Target, a DUF2110 family protein from the TACK group of archaea (possibly one domain of it): MDDKLTDQEVRIIVSKCVRKDAAVLDEISEREKVILYADSLDDLRNLLSSSGVKIISEHPLVKGIVVSGEREKILRLILNDIVKEFDLVRSVRGVEHGGGERSC
Starting binder, an 87-residue minibinder: SLLYILKYVKKIFEEYVSPESREKGEKKIEEKVKELLKEKGIKEEDIEIEFINPPPDRYPFLYVVIRFEDKDGKINEVEFKFPRKKQ

In silico complex, binder last:
Amino acid sequence: MDDKLTDQEVRIIVSKCVRKDAAVLDEISEREKVILYADSLDDLRNLLSSSGVKIISEHPLVKGIVVSGEREKILRLILNDIVKEFDLVRSVRGVEHGGGERSC
Amino acid sequence: SLLYILKYVKKIFEEYVSPESREKGEKKIEEKVKELLKEKGIKEEDIEIEFINPPPDRYPFLYVVIRFEDKDGKINEVEFKFPRKKQ
């Protein structure tokens, strides 16, 4: 079973959430896309290359990379010091709409 | 090029800039972009739209990226930045 987040870990994750809303923590799932922001895009790429999450897109203008993957892996990435902020990303694609909606 | 898409996205952004109305604006942009690209022969499954709200302390804008594969198989990317409105 997955380990439970400590109170400190929860505070760190919420502090990095662009929306500053603890409810976002419960919304992180394999069906959601998350953008991770860093001070160094190269460091972020290196972190992600071994993380087991899928890179969806990179956005150099805002030093962010959109990823999807298992909740526990996303949470571990957010806790890493390289990741400064994160947010959920609404992304629309015609191929099956793998986003966070209930559509099939 | 894609000037007509730029004009429509800017118009919709001006209508749906508040936090309460942003989701409606995003859905309207999505529908319109798909409609316009379909008129140019682009299949809906070849279109991806990302709505990004970067950290407001560091970036004074909202960010929309439209990515699509044209008939020649070439990937096209169009980016829009919108100023944040004061609340």

Every structure and every outcome described here was computed, by modelling the complex and judging its interface; nothing was measured, and whether any of these designs really binds is unknown.

The site is built around an exposed stretch of target strand, R90 to R93, running into a loop at G94, V95 and E96. Beside it lie I35, Y37, I56, S57 and H59 on neighbouring strands, and a greasy loop patch at L61 and V62. Charge is mixed: K33, R90 and R93 are positive, while E85, D87 and E96 are negative. The starting binder laid its first strand alongside the target's, with I49 and F51 making backbone-to-backbone hydrogen bonds to V92 and R90. The loop after that strand, P54 to Y59, reached toward Y37, V62 and E85, and the second strand placed F61 and Y63 near L61 and H59. Each variant below was compared with the best design so far, called the parent sequence.

The first variant carried one mutation, R58I, in the loop between the binder's first two strands. It came out far behind in the prediction, so the parent sequence stayed. R58 had formed salt bridges with the target's D39 and E85, and the model could not place I58 with any confidence. A likely reason is charge: isoleucine has none to offer two acidic partners.

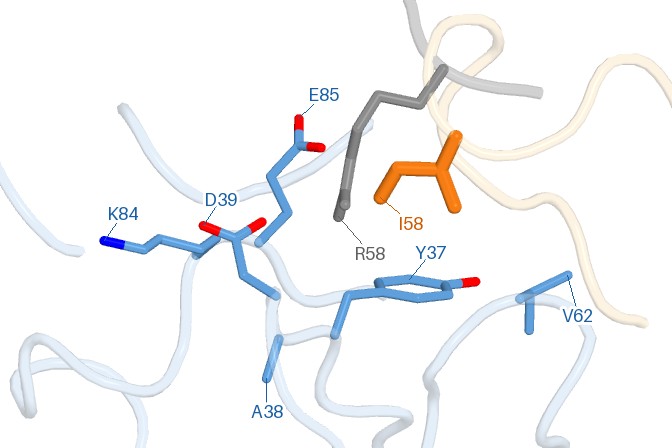
R58I, with the old side chain in gray, the new one in orange and target residues, including D39 and E85, in blue. Each close-up shows one of several predicted models, with close polar atoms joined by dashes; the text goes by what most predictions agree on, which may be fewer bonds.

Next came E15K, on the binder's first helix. This variant came out ahead in the prediction and became the new parent sequence. E15 had no steady contact with the target, and K15 ended up near the target's R19, a like charge that should not help by itself. The larger change was a shift of the whole pose. S1 gained a backbone hydrogen bond with G94, and Y4 and I5 settled against V92, while E30 lost its salt bridge with R90 and E50 its hydrogen bond to S57. The contacts show a trade, not a clear cause for the gain.

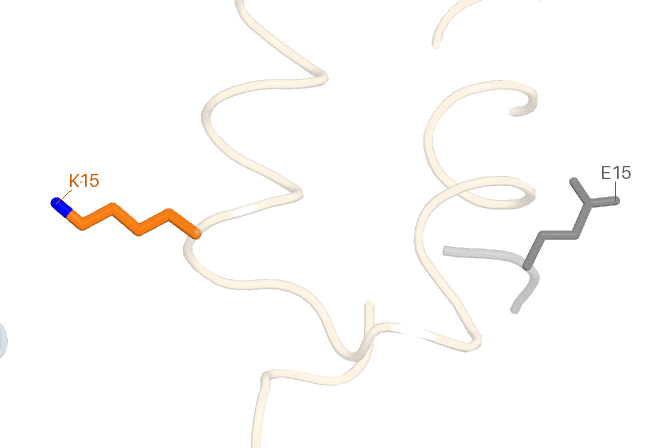
E15K, with the old binder laid onto the new pose; no target residue is close enough to be drawn.

E48W replaced an acid on the first strand with a large aromatic. In the prediction it finished about level with the parent sequence, which was kept. E48 had paired with K33, hydrogen bonded to S91 and rested on S91 and R93; W48 kept only the contact with R93. Elsewhere, Y59 gained a hydrogen bond to the backbone of V62 and F61 touched L61. Perhaps the broad ring surface over R93 made up for the lost charge pairing.

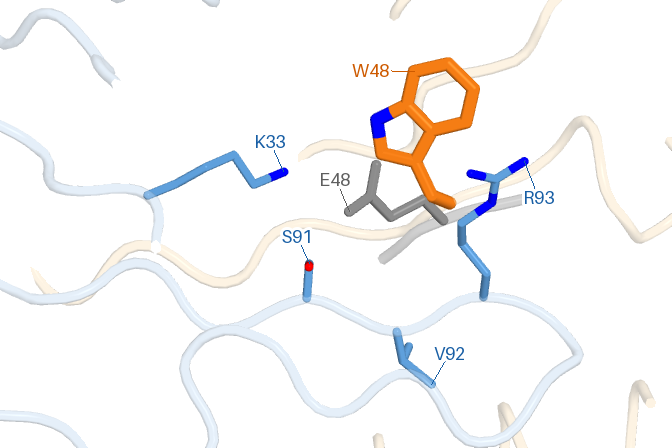
E48W beside the target's K33, S91, V92 and R93.

Two mutations were then made together: I5E on the first helix and P54W in the loop after the first strand. The pair came out behind in the prediction and was dropped. I5 had been nestled against V92, R93 and G94, whereas E5 made only slight contact there. P54 had touched Y37 and V62; W54 moved to L61 and V62, so it still had a greasy surface to rest on. An acid is a poor match for V92, which may have hurt, but the two effects cannot be separated.

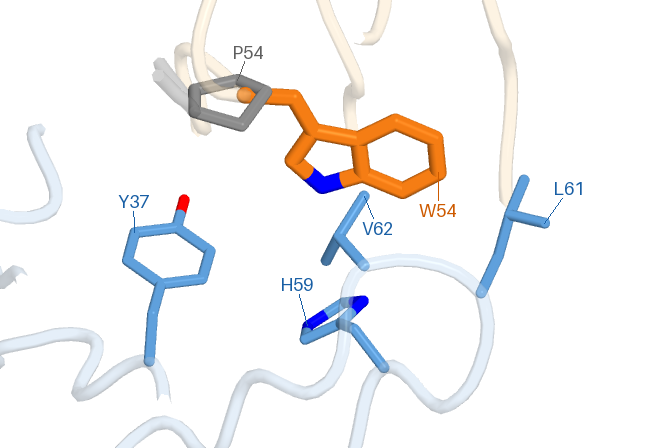
P54W near the target's Y37, H59, L61 and V62.

K7L, on the first helix, was paired with N76G, on the third strand. This variant came out ahead in the prediction and replaced the parent sequence. Neither position had a steady target contact before or after. Around them, S1 lost its backbone hydrogen bond with G94, I5 lost its contact with R93, and E45 moved from V95 to E96. Nothing in those contacts explains the improvement, nor do they say which mutation mattered.

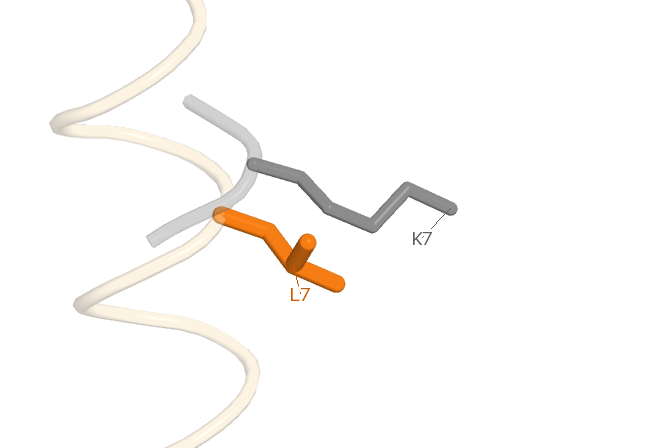
K7L on the first helix, with no target residue close enough to be drawn.

The following variant held three mutations: I5H and Y8F on the first helix, and Y59M in the loop between strands. It landed far behind in the prediction, and the parent sequence stood. H5 kept the contacts with V92 and G94, added R93 and hydrogen bonded to the backbone of G94. F8 still lay against S91 and V92 but lost the tyrosine's hydrogen bond to the backbone of S91. M59 held V62 and reached L61. I47 also lost its backbone pairing with G94. The lost hydrogen bonds may have contributed, though the local contacts seem too well preserved to account for so large a drop.

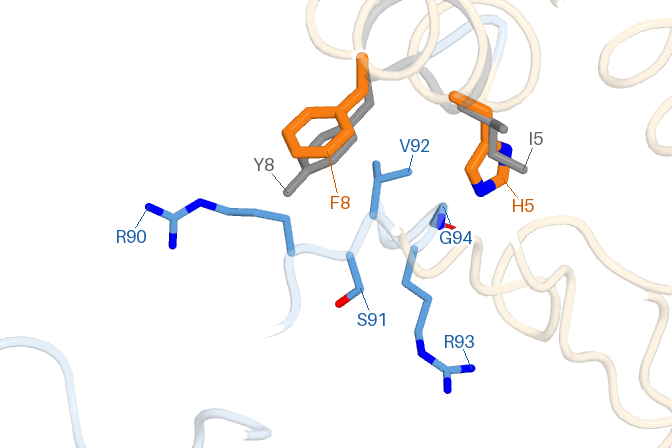
I5H and Y8F along the target's R90, S91, V92, R93 and G94.

K24E, on the second helix, and E44L, in the loop before the first strand, were tried together. The result was far behind the parent sequence in the prediction, and neither was kept. Position 24 had no steady target contact with either residue. E44 had rested on G94, while L44 only grazed V95. I5 also lost its contacts with V92 and G94, and Y8 its hydrogen bond to the backbone of S91. The losses point to a looser fit around G94, but the two mutations cannot be told apart.

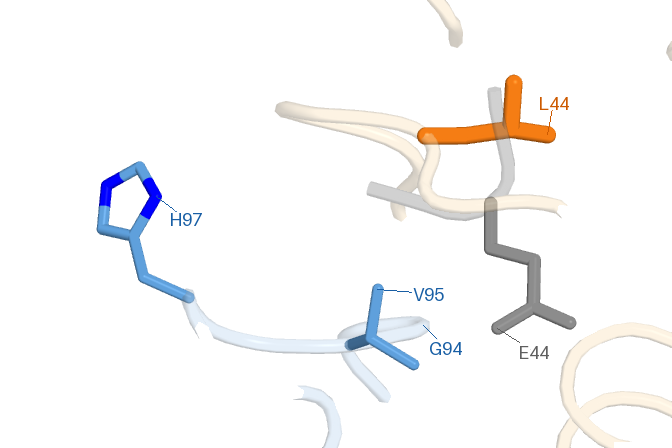
E44L near the target's G94, V95 and H97.

Another triple followed: Y8F on the first helix, F51Y on the first strand and P54Y in the loop beyond it. This variant too came out far behind in the prediction and was set aside. F8 again lost the hydrogen bond to the backbone of S91. Y51 kept its backbone pairing with R90 but exchanged contact with V92 for contact with R90. Y54 gained a hydrogen bond to H59 and lost Y37, and E48 lost its salt bridge with K33. The added hydroxyl at position 51 may suit the greasy V92 less well, although no single mutation can be blamed.

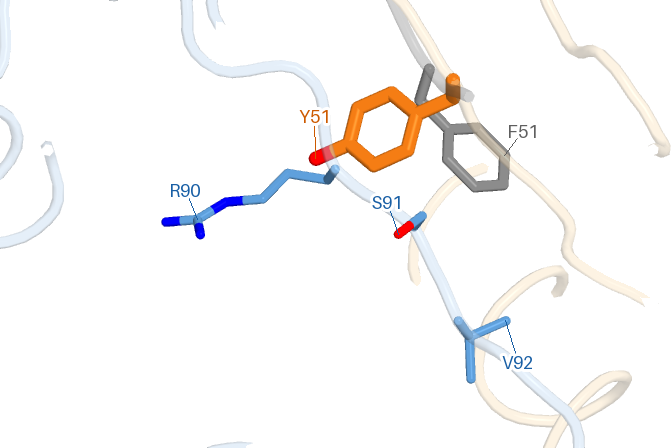
F51Y beside the target's R90, S91 and V92.

F51H, on the first strand, was joined by Y59I, in the loop between strands. In the prediction the pair fell far behind the parent sequence, which remained in place. F51 had paired with R90 through its backbone and covered V92, and Y59 had rested on V62. The model placed neither H51 nor I59 with confidence. Histidine is smaller and more polar than phenylalanine, so it may cover V92 poorly, but the share belonging to Y59I is unknown.

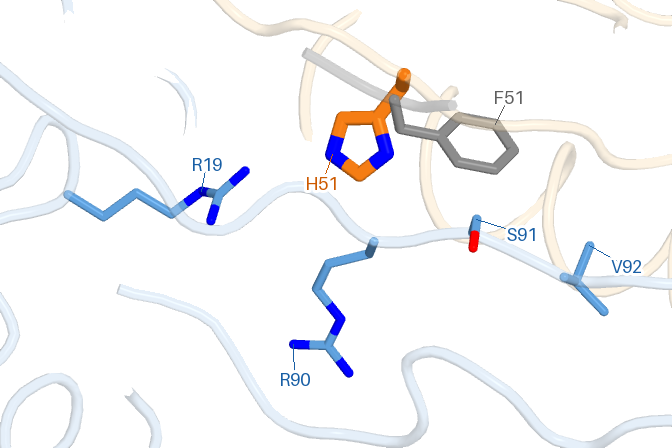
F51H near the target's R19, R90, S91 and V92.

I12M was a single mutation on the first helix. It came out level with the parent sequence in the prediction, near enough, and was not adopted. I12 had no steady target contact, while M12 reached R90, and E45 picked up V95. Methionine's longer side chain probably explains the reach, yet the extra contact bought no clear gain.

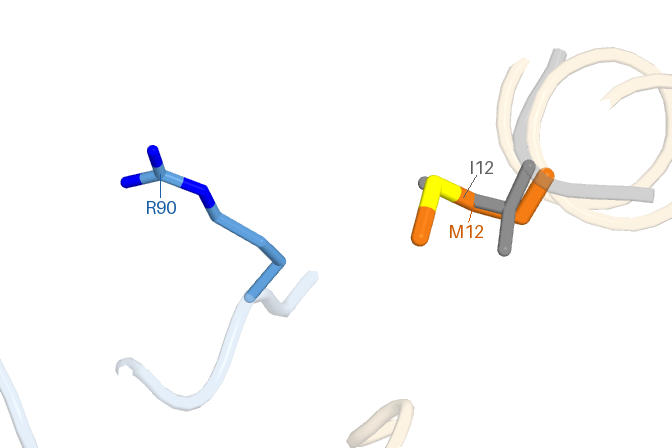
I12M, whose new side chain approaches the target's R90.

E48Y returned to the first strand. The tyrosine variant came out behind in the prediction, so E48 was retained. In this parent sequence E48 bridged both K33 and R93 and hydrogen bonded to S91; Y48 kept only contact with R93. E45 also lost its contact with E96. Losing a negative charge between two positive residues is a plausible cost, though W48 gave up charge as well and finished about level, against an earlier parent.

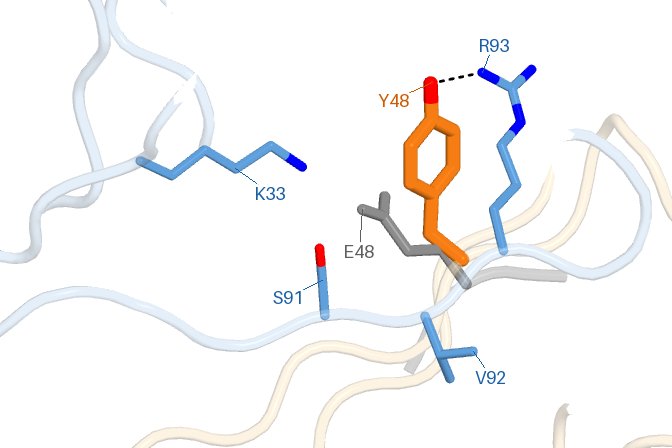
E48Y among the target's K33, S91, V92 and R93.

F61Y changed one aromatic for another on the second strand. It came out behind in the prediction, and F61 stayed. The phenylalanine had lain against V62, but Y61 had no steady contact with the target. The only addition is a polar hydroxyl, which probably sits badly beside the greasy L61 and V62 patch.

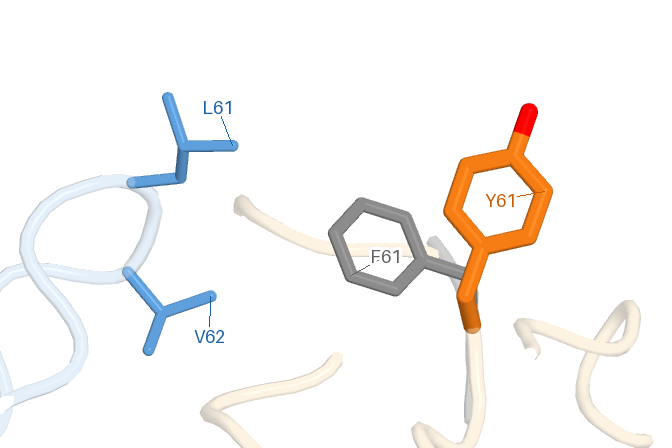
F61Y by the target's L61 and V62.

I49L, on the first strand, was combined with Y63K, on the second. Together they came out behind the parent sequence in the prediction and were discarded. L49 kept the backbone hydrogen bond with V92 but lost its side-chain contact there. Y63 had touched H59, L61 and V62; K63 hydrogen bonded to H59 and let go of the other two. S1 regained its backbone pairing with G94, which evidently did not compensate. Lysine's charge is a poor match for L61 and V62, a possible reason, but the two mutations were not separated.

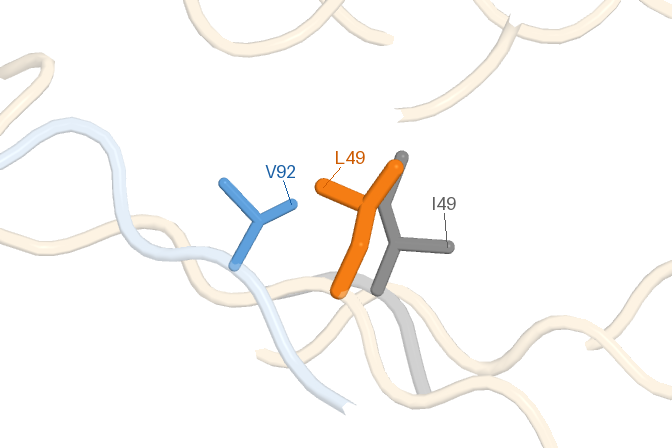
I49L facing the target's V92.

Three mutations came next: I5L on the first helix, E45R in the loop before the first strand, and E50L on that strand. This variant came out ahead in the prediction and became the parent sequence. L5 lay against V92, R93 and G94, adding R93 to what I5 had touched. R45 kept the backbone hydrogen bond to R93 while removing an acid that had sat close to the target's E96. L50 gave up a salt bridge with K33 but still rested on that residue. R67 gained a hydrogen bond to the backbone of I56, whereas Y8 lost its own to S91. Relief of the repulsion near E96 may have helped, though the credit cannot be divided.

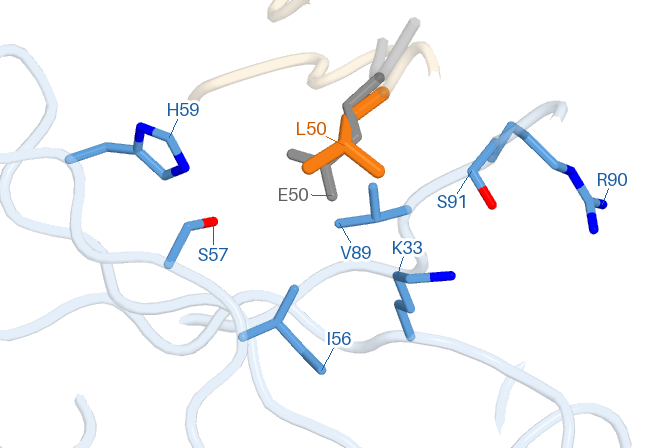
E50L near the target's K33, I56, S57, H59, V89, R90 and S91.

S1L, at the start of the chain, was tried with L5N, on the first helix, and I47N, on the first strand. The trio came out behind in the prediction and was rejected. L1 turned slight contact with V95 and E96 into firmer contact with V95 and H97. N5 kept V92 but lost R93 and G94, while N47 preserved its backbone pairing with G94. Asparagine's polarity suits V92 less than leucine does, a likely part of the loss, but only a part that can be guessed at.

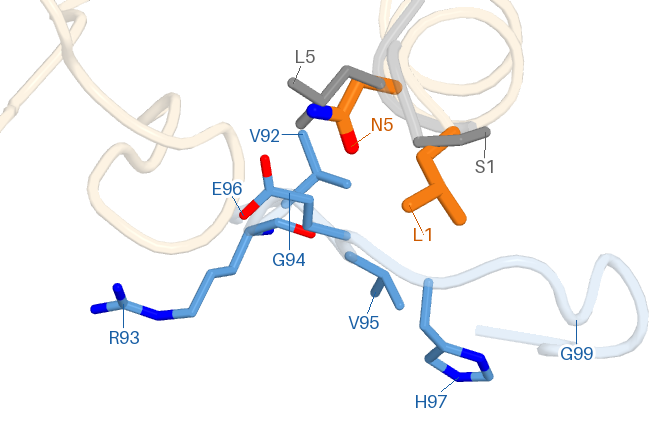
S1L and L5N around the target's V92 to H97 and G99.

E77Y sat on the third strand. In the prediction there was little to choose between it and the parent sequence, which was kept. E77 had only brushed S57 and H59; Y77 rested on S57 and hydrogen bonded to the backbone of I56. At the same time, R67 lost its own hydrogen bond to the backbone of I56. One bond may simply have replaced the other.

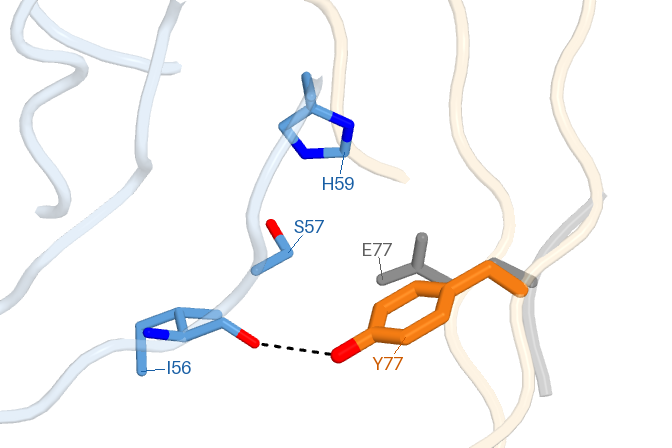
E77Y beside the target's I56, S57 and H59.

S1V and L5W, near the start of the binder, were made along with P55R, in the loop after the first strand. The variant came out far behind in the prediction, and none of the three was kept. V1 lost its slight contacts, and W5 held V92 but not R93 or G94. P55 had covered V18, Y37 and E85; R55 formed a salt bridge with E85 and left the other two, while R58 lost its salt bridge with that same acid. The new arginine may have competed with R58 for E85.

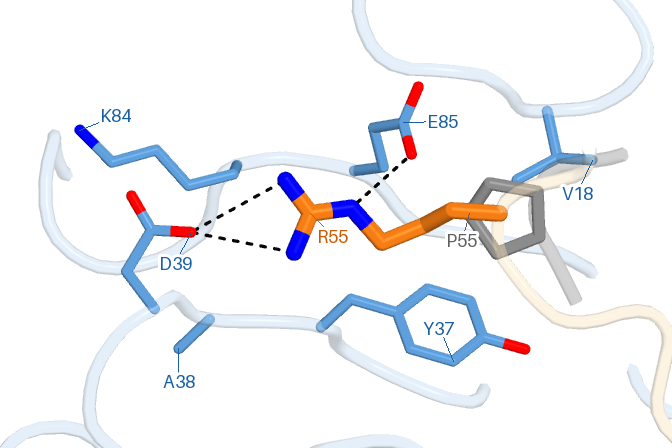
P55R near the target's V18, Y37, A38, D39, K84 and E85.

I49W, on the first strand, was combined with P55L and Y59F, both in the following loop. This too ended far behind the parent sequence in the prediction and went no further. W49 made only slight contact with R90, S91 and V92 and lost the backbone hydrogen bond to V92. L55 kept V18 and E85 but lost Y37, and F59 still rested on V62. Tryptophan's bulk may have disturbed the strand pairing, though the others could have contributed.

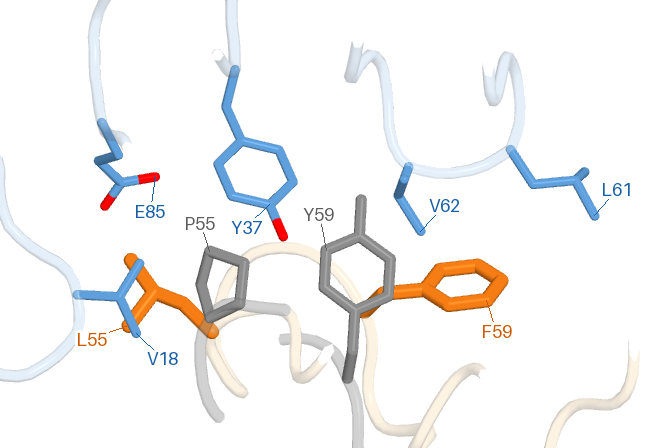
P55L and Y59F near the target's V18, Y37, L61, V62 and E85.

S1K, at the start of the chain, accompanied L5I, on the first helix. The pair came out about even with the parent sequence in the prediction, and the parent was retained. K1 lost the slight contacts of S1, while I5 touched V92, R93 and G94 just as L5 had. Two greasy side chains of similar size plausibly do the same job here.

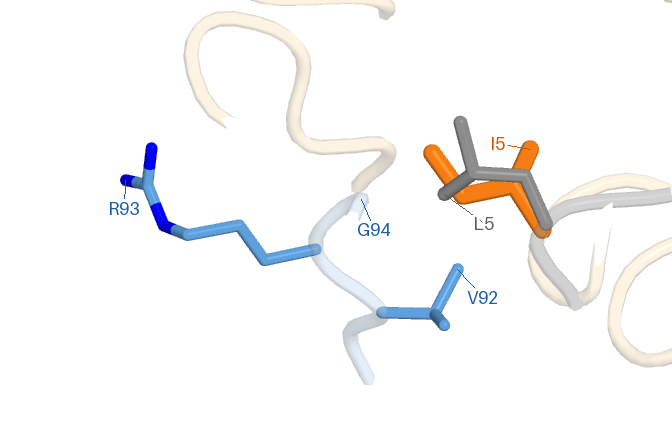
L5I against the target's V92, R93 and G94.

The overall best was therefore the variant that brought in I5L, E45R and E50L on top of E15K, K7L and N76G. It came out far ahead of the starting design in the prediction.

Final binder: SLLYLLLYVKKIFEKYVSPESREKGEKKIEEKVKELLKEKGIKERDIEILFINPPPDRYPFLYVVIRFEDKDGKIGEVEFKFPRKKQ

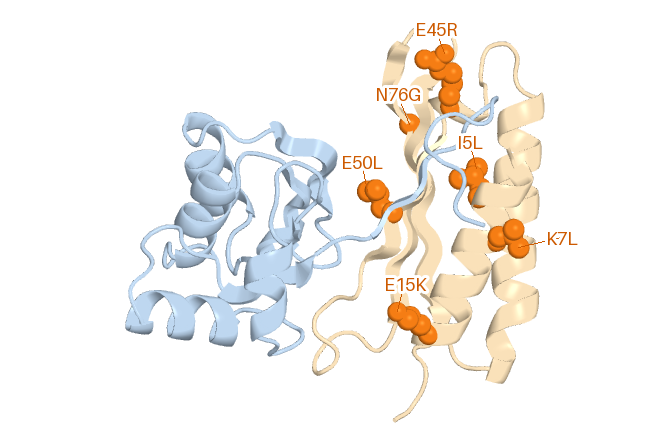
The whole final complex, with the target in pale blue, the binder in pale orange and the side chains that differ from the start as orange spheres.

What the predictions favor at this target is a strand laid along R90 to V92, with greasy side chains on either side of it. I49 and F51 carry that pairing, and every replacement tried at either position came out behind, always in company. At position 5, beside V92 and G94, leucine or isoleucine looks best; variants with acid, histidine, asparagine or tryptophan there all lost ground, again alongside other mutations. E48 suits K33 and R93, although tryptophan came out about level.

In the loop, R58 has the clearest case: it pairs with E85, and losing its charge alone was predicted to be very costly. P55 fits against V18 and Y37, and Y59 against V62; changes at both appeared only in losing combinations. The L61 and V62 patch wants plain aromatic surface from F61, where even one added hydroxyl came out behind, and Y63 looks worth keeping too.

Near E96, an acid at position 45 is best avoided, and arginine was part of a winning set. Positions 12 and 77 tolerated change without reward. Finally, new contacts did not guarantee a better prediction, and two of the gains came from mutations whose own contacts do not explain them.